The starting design is a 64-residue minibinder with three helices, and it has no well-defined position on its target, a DUF1801 domain-containing protein from Bacteroidota. All structures and binding effects here are computed, not measured, and may be mistaken.

Target sequence: MNREILKDLIKFLKPYDKNVVETTLLLRDFIIEQQPDCNELIYDNYNAVAIGFSTTDRQKELYCHVPVYTQYVNIGFNKGTQLDDLKGLLKGTGNSIRHITVYNLADFSEKYRKRLLKQTYNLSIDTLENKEQKIKGQLIIKSISATKKRPS

Starting binder: LTEPVTKADLKLLTHYEPMRLAMVAYDRLGTEDATNADIIAVMIEIAQENPETYGIIDERKRAQ

In silico complex, binder last:
């Protein structure tokens, strides 16, 4: 592991059911393995713990994210409307973000995961105005909500 | 396990195993005042006790 252990992420995930935590950690590992230089922006929000993946230390450059809910996780694609969704798996109605709900990672094709992640990462890199702003391998706590409507 | 577990062994693991191990170590410490260094030290202890569970043996073979 090339990343520093962050106690706060452990504390945020601890109250969730073991199955949800396992799916979160497996998905996180997969995403990092595809782009090892990604940064993790951690949001301990009112409705969810979210792990954002960015090419910089800024939310503006998030290319995907993993919001953790009580009984499932999503993988969200921050510019999901711009992705080539060959299998039609992306859901959502907004102008930009699309997602896939992951109840069991084994049901989400590894090859298709890789394809979507490569596209969304390359889109983020290609639209970065100053590629020297790219930083890598950081894990950063971005918010901690004082009130939470979820396991805490 | 012929050699003691070290911090370097933890760095050879994927990102899944160290987080799972870290969560167990955090629970063993039982305090919110634990530092990341405290967690890592207990991770090493747990991995020494259970080297197959957390992938130490497999990753040492891969690194050879």
């Amino acid at each position: 592991m090339n990343r520093e252990i962050l106690k706060d992420l452990i504390k945020f995930l601890k109250p969730y059911d073991k199955n949800v935590v396992e799916t979160t950690l497996l998905l996180r590992d997969f995403i990092i393995e595809q782009q090892p230089d990604c940064n993790e922006l951690i949001y301990d929000n009112y409705n969810a713990v979210a792990i954002g993946f960015s090419t910089t230390d800024r939310q503006k450059e998030l290319y995907c994210h993993v919001p953790v809910y009580t009984q499932y996780v999503n993988i969200g694609f921050n510019k999901g409307t711009q992705l080539d969704d060959l299998k039609g798996l992306l859901k959502g109605t907004g102008n930009s973000i699309r997602h896939i709900t992951v109840y069991n990672l084994a049901d989400f094709s590894e090859k298709y995961r890789k394809r979507l992640l490569k596209q969304t990462y390359n889109l983020s890199i290609d639209t970065l105005e100053n590629k020297e702003q790219k930083i890598k391998g950081q894990l950063i706590i971005k918010s901690i909500s004082a009130t939470k409507k979820r396991p805490s | 396990l012929t050699e003691p577990v070290t911090k370097a062994d933890l760095k050879l693991l994927t990102h899944y195993e160290p987080m799972r191990l870290a969560m167990v170590a955090y629970d063993r410490l039982g305090t919110e005042d634990a530092t990341n260094a405290d967690i890592i030290a207990v991770m090493i202890e747990i991995a020494q006790e259970n080297p197959e569970t957390y992938g130490i043996i497999d990753e040492r073979k891969r690194a050879q």

Each mutant changes the incumbent, the best binder so far, and is compared with it.

## Mutant 1: position 20

Arg20His, in helix 2, is predicted to be deleterious. A long, positive side chain becomes a shorter, mostly neutral ring, but neither design docks reliably, so contacts cannot explain the result.

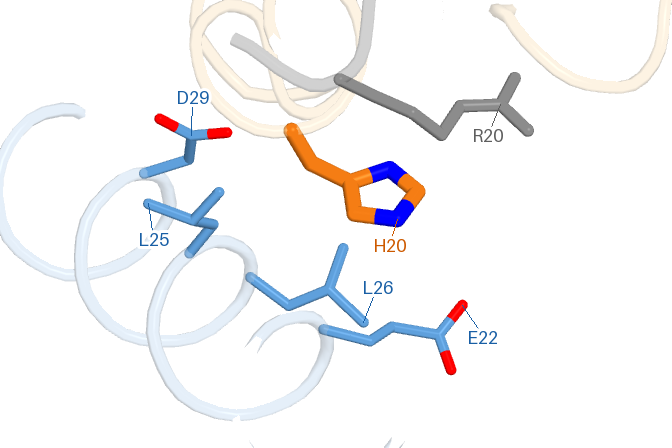
Arg20His is shown with the old side chain in gray, the new one in orange, and target Glu22, Leu25, Leu26 and Asp29 in blue. In every panel, a dashed line is a polar contact in that particular model; the description keeps to bonds found in a majority of the models.

## Mutant 2: position 11

With Lys11Val, predicted binding is weaker. Valine removes a charge from helix 1 and generally suits helices less well, though there is still no dependable interface to interpret.

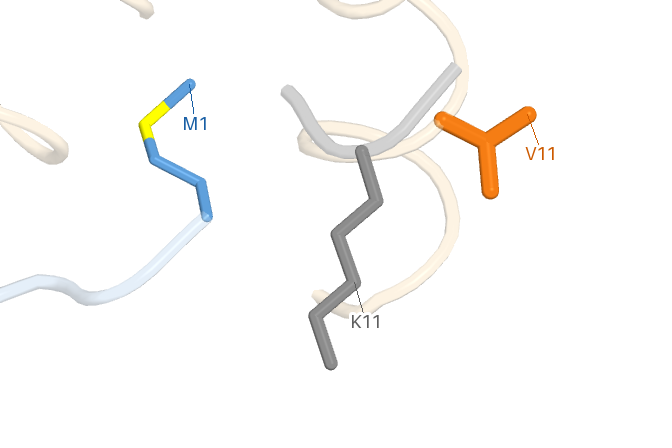
Lys11Val appears with target Met1.

## Mutant 3: helices 2 and 3

Met19Phe + Asn36Asp + Ile39Arg + Met43Leu is disfavored by the calculation. Placement remains uncertain, and no single change can be blamed. The starting design is still the incumbent.

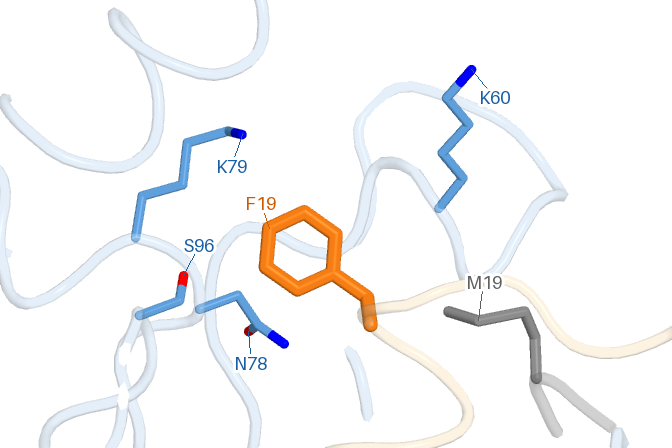
Met19Phe is drawn with target Lys60, Asn78, Lys79 and Ser96, the old binder overlaid on the new pose.

## Mutant 4: positions 11 and 15

Lys11Asp + His15Tyr improves predicted binding, and the binder now takes a defined position. Tyr15, in helix 2, lies against target Met1, Arg3, Asp29, Ile32 and Glu33, with a backbone hydrogen bond to Asp29. Binder Asp11 only grazes target Met1 and Asn2.

The larger ring may add useful surface, and the charge reversal may suit the neighborhood of target Arg3, but their effects are not separated. Both changes carry forward.

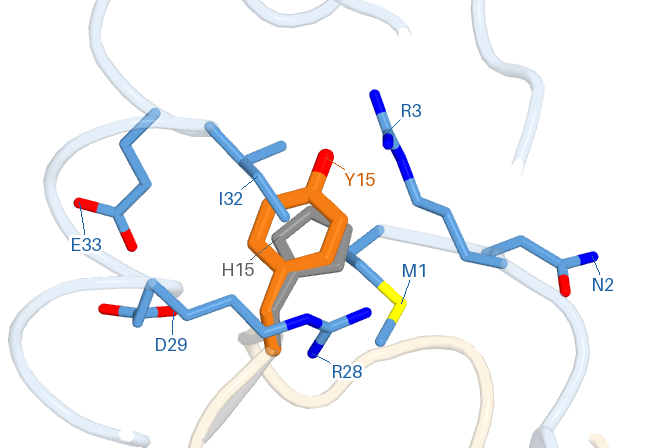
His15Tyr is shown among target Met1, Arg3, Asp29, Ile32 and Glu33.

## Mutant 5: position 32

Glu32Tyr makes predicted binding far weaker. The incumbent's loop glutamate forms a salt bridge with target Lys11 and a backbone hydrogen bond to target Lys7. With tyrosine, the binder no longer docks reliably, suggesting that an acid suits these lysines much better than a bulky neutral ring.

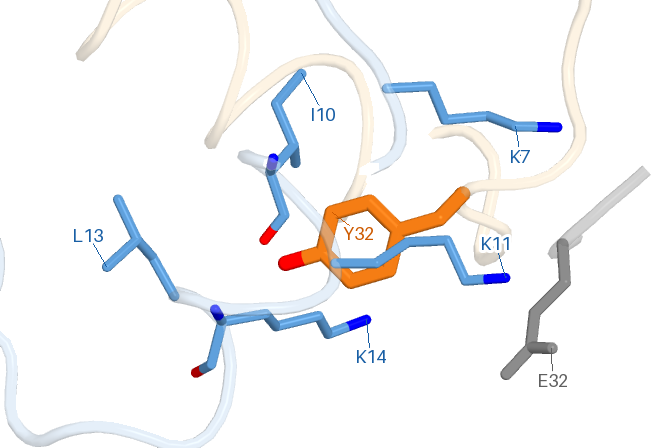
Glu32Tyr is overlaid on the earlier pose, with target Lys7, Ile10, Lys11 and Lys14.

## Mutant 6: position 18

Pro18Ala is predicted to be strongly beneficial and is kept. Both residues rest against target Met1, while binder Glu32 gains packing against target Lys11. That small difference hardly explains so large a gain. Alanine restores a backbone NH and favors helices, so it may help helix 2 hold a suitable shape.

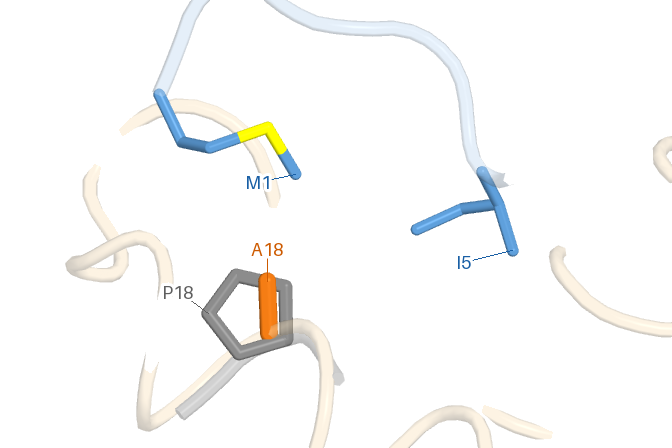
Pro18Ala appears with target Met1 and Ile5.

## Mutant 7: position 7

Lys7Asn reduces predicted binding. The helix 1 lysine has no lasting target contact, whereas asparagine meets target Arg3 through packing and hydrogen bonds. Binder Ile39 also gains contact with target Ile10. However, binder Tyr15 loses its packing with target Met1, as does binder Glu32 with target Lys11. These losses may outweigh the new bonds, and the incumbent stays.

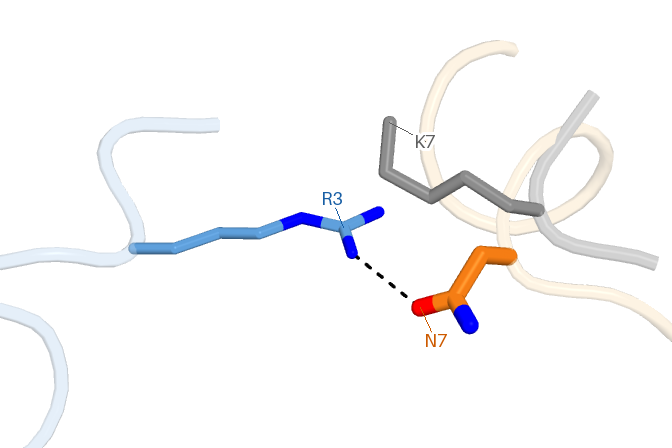
Lys7Asn is drawn with target Arg3.

## Mutant 8: positions 33 and 40

Asp33Asn + Ile40Val leaves predicted binding essentially unchanged and is not adopted. Loop residue 33 only brushes target Lys7, charged or not. In helix 3, Val40 makes a glancing contact with target Ile5, where Ile40 has no steady partner. Binder Glu32 loses its packing with target Lys11 at no evident net cost.

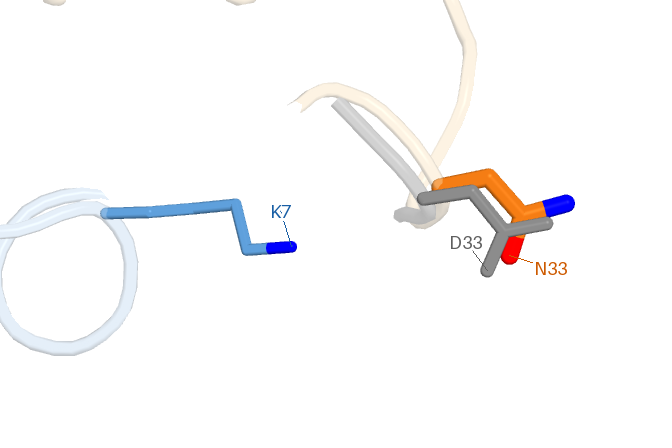
Asp33Asn is shown with target Lys7.

## Mutant 9: positions 20 and 27

The Arg20Tyr + Asp27Pro mutant is less likely to bind, by the model, and docks differently. In the incumbent, Arg20 skims target Leu25, and Asp27 forms a salt bridge with target Lys14. Now Tyr20 meets target Leu62, His65 and Ile97 and hydrogen-bonds to target Asn78, while Pro27 lies against target Tyr43, Lys142 and Ser143. Losing the salt bridge and placing proline in helix 2 may undermine the earlier pose, but neither change is tested alone.

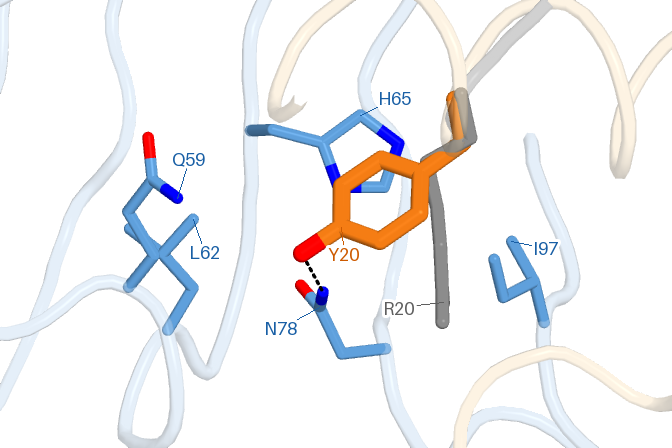
Arg20Tyr appears with target Leu62, His65, Asn78 and Ile97, the old binder overlaid on the new pose.

## Mutant 10: positions 26 and 32

For Tyr26Phe + Glu32Asp, predicted binding is weaker. Without its hydroxyl, the ring at 26 keeps target Ile10, Lys11 and Lys14 but loses target Lys7. Binder Asp32 still touches target Lys11, yet lacks the salt bridge to it and the backbone hydrogen bond to target Lys7. Binder Tyr15 gains a hydrogen bond to target Asn2. Aspartate may be too short here, although either change could carry the cost.

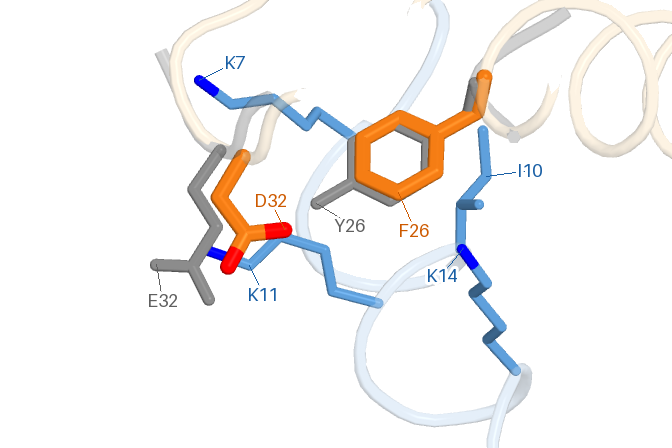
Tyr26Phe + Glu32Asp is drawn with target Lys7, Ile10, Lys11 and Lys14.

## Mutant 11: position 33

Asp33Glu is predicted to be neutral, so the incumbent stands. Either acid makes only marginal contact with target Lys7, consistent with a tolerant position at the rim.

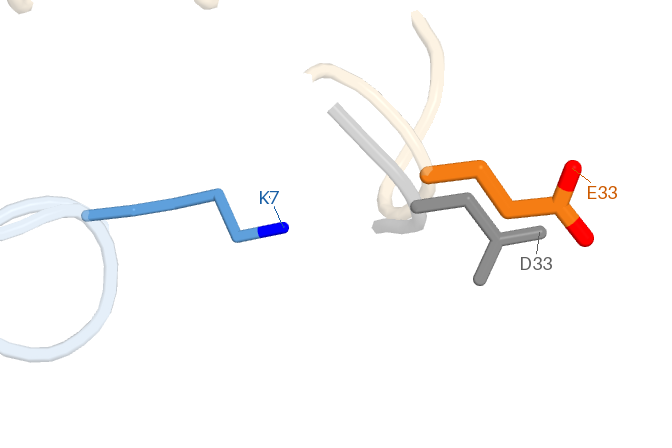
Asp33Glu is shown with target Lys7.

## Mutant 12: helix 2 through helix 3

Ala18Pro + Met19Ser + Asp33Glu + Asn36Gln is heavily disfavored by the calculation, and the defined pose disappears. In the incumbent, Met19 nestles against target Leu9, Ile10 and Leu25, and Asn36 hydrogen-bonds to the backbone of target Ile5 and Lys7. Small, polar serine probably cannot cover that hydrophobic patch, and glutamine may misplace the amide. The less favorable Pro18 also returns, so the blame cannot be divided.

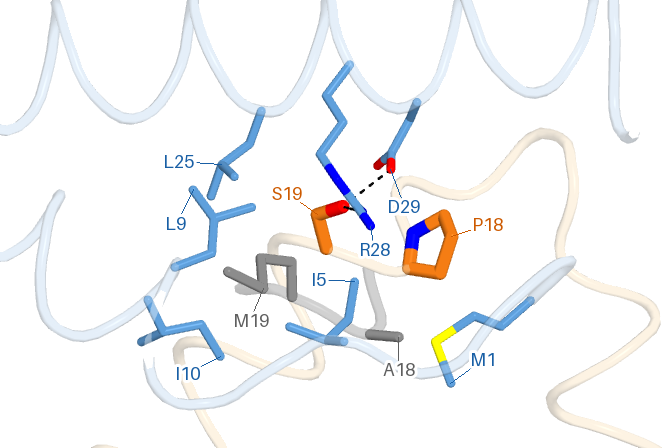
Met19Ser and Ala18Pro appear with target Met1, Ile5, Leu9, Ile10 and Leu25.

## Mutant 13: position 16

Tyr16Leu sharply reduces predicted binding. Leucine keeps the tyrosine's packing with target Glu22, Leu25 and Leu26, but loses the hydrogen bond to Glu22 and both packing and a backbone hydrogen bond with target Asp29. Its neighbor Tyr15 also loses its bond to Asp29 and its contacts with target Arg3 and Ile32.

New contacts, including a salt bridge from binder Arg20 to target Glu22, do not compensate. Tyrosine's ring and hydroxyl appear to anchor this end of helix 2.

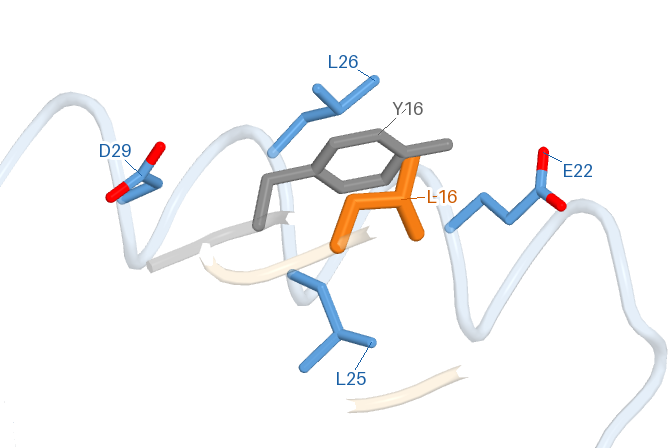
Tyr16Leu is drawn with target Glu22, Leu25, Leu26 and Asp29.

## Mutant 14: position 22

Ala22Pro is predicted to be highly deleterious. Alanine sits against target Ile5, whereas proline only grazes target Ile5 and Ile10. The binder shifts: its Asp11 and Leu13 lose backbone hydrogen bonds with target Met1, and its Met23 leaves target Leu13. Proline in the middle of helix 2 probably distorts the binding face.

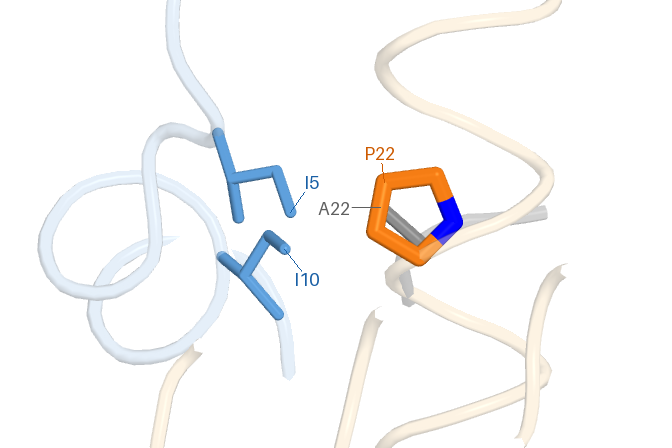
Ala22Pro is shown with target Ile5 and Ile10.

## Mutant 15: N-terminus through position 33

With Leu1Met + Lys7Asn + Tyr15His + Asp33Glu, predicted binding is stronger, and all four changes carry forward. Binder Asn7 hydrogen-bonds to target Arg3, which also gains a salt bridge from binder Asp11. The smaller His15 gives up target Met1, Arg3 and Glu33 but keeps Asp29 and Ile32. Binder residue 1 still has no steady contact, and residue 33 stays peripheral.

Elsewhere, binder Ala22 trades target Ile5 for Leu6, binder Met23 gains target Lys14, and the backbone bonds to target Met1 are lost. Since Lys7Asn alone is disfavored and Asp33Glu alone is neutral, context seems to matter. Histidine may free target Arg3 for polar partners, though no mutant isolates this.

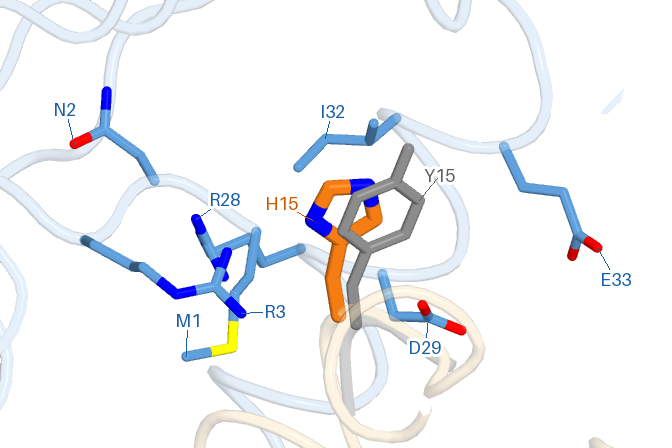
Tyr15His appears among target Met1, Arg3, Asp29, Ile32 and Glu33.

## Mutant 16: position 43

Met43Leu leaves the binder far less likely to bind, by the model. Methionine reaches from helix 3 to target Met1, and with leucine no reliable pose remains. Both are hydrophobic, so methionine's length and flexibility may matter, either for this contact or for the binder's own fold.

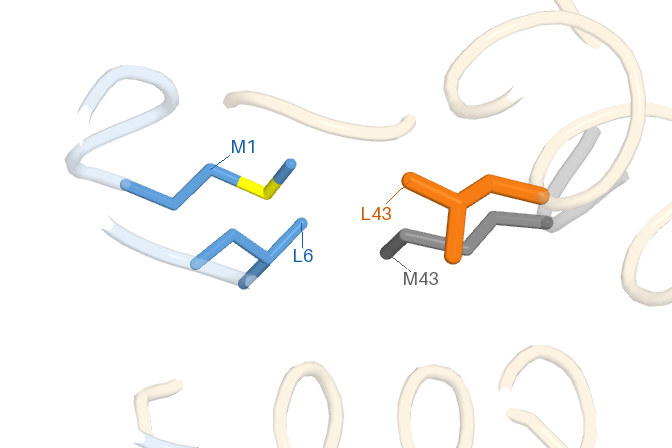
Met43Leu is overlaid on the earlier pose, with target Met1 and Leu6.

## The resulting design

The best design overall is mutant 15: MTEPVTNADLDLLTHYEAMRLAMVAYDRLGTEEATNADIIAVMIEIAQENPETYGIIDERKRAQ

It differs from the start by Leu1Met + Lys7Asn + Lys11Asp + Pro18Ala + Asp33Glu, with position 15 back at histidine. Its predicted binding is far stronger, and its interface is confidently modelled.

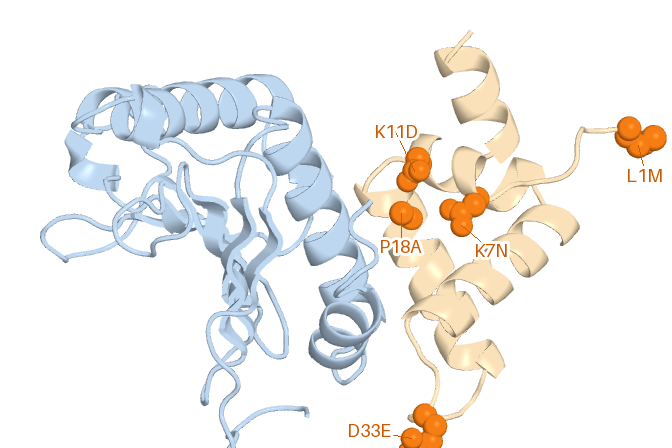
The final complex shows the target in pale blue, the binder in pale orange, and side chains that differ from the start as orange spheres.

## What this target wants

The predictions favor a helix laid across target Leu6, Leu9, Ile10 and Leu25, with polar partners around that hydrophobic patch. On the binder, this means tyrosine at 16, alanine at 18 and 22, and long nonpolar side chains at 19 and 23. Tyr26 and Ile39 extend the packing, and Met43 meets target Met1. The roles of 19, 23, 26 and 39 rest on contacts, not on isolated changes.

Around the edge, the favored design pairs its Asn7 and Asp11 with target Arg3, its His15 with target Asp29, and its Asp27 with target Lys14. Its Asn36 bonds to the target backbone. Glutamate is preferred at 32, although only its backbone bond to target Lys7 persists in the final model, while position 33 tolerates similar polar residues.

The calculations argue against proline in helix 2, leucine at 16 or 43, tyrosine at 32, and introducing Asn7 on its own alongside Tyr15.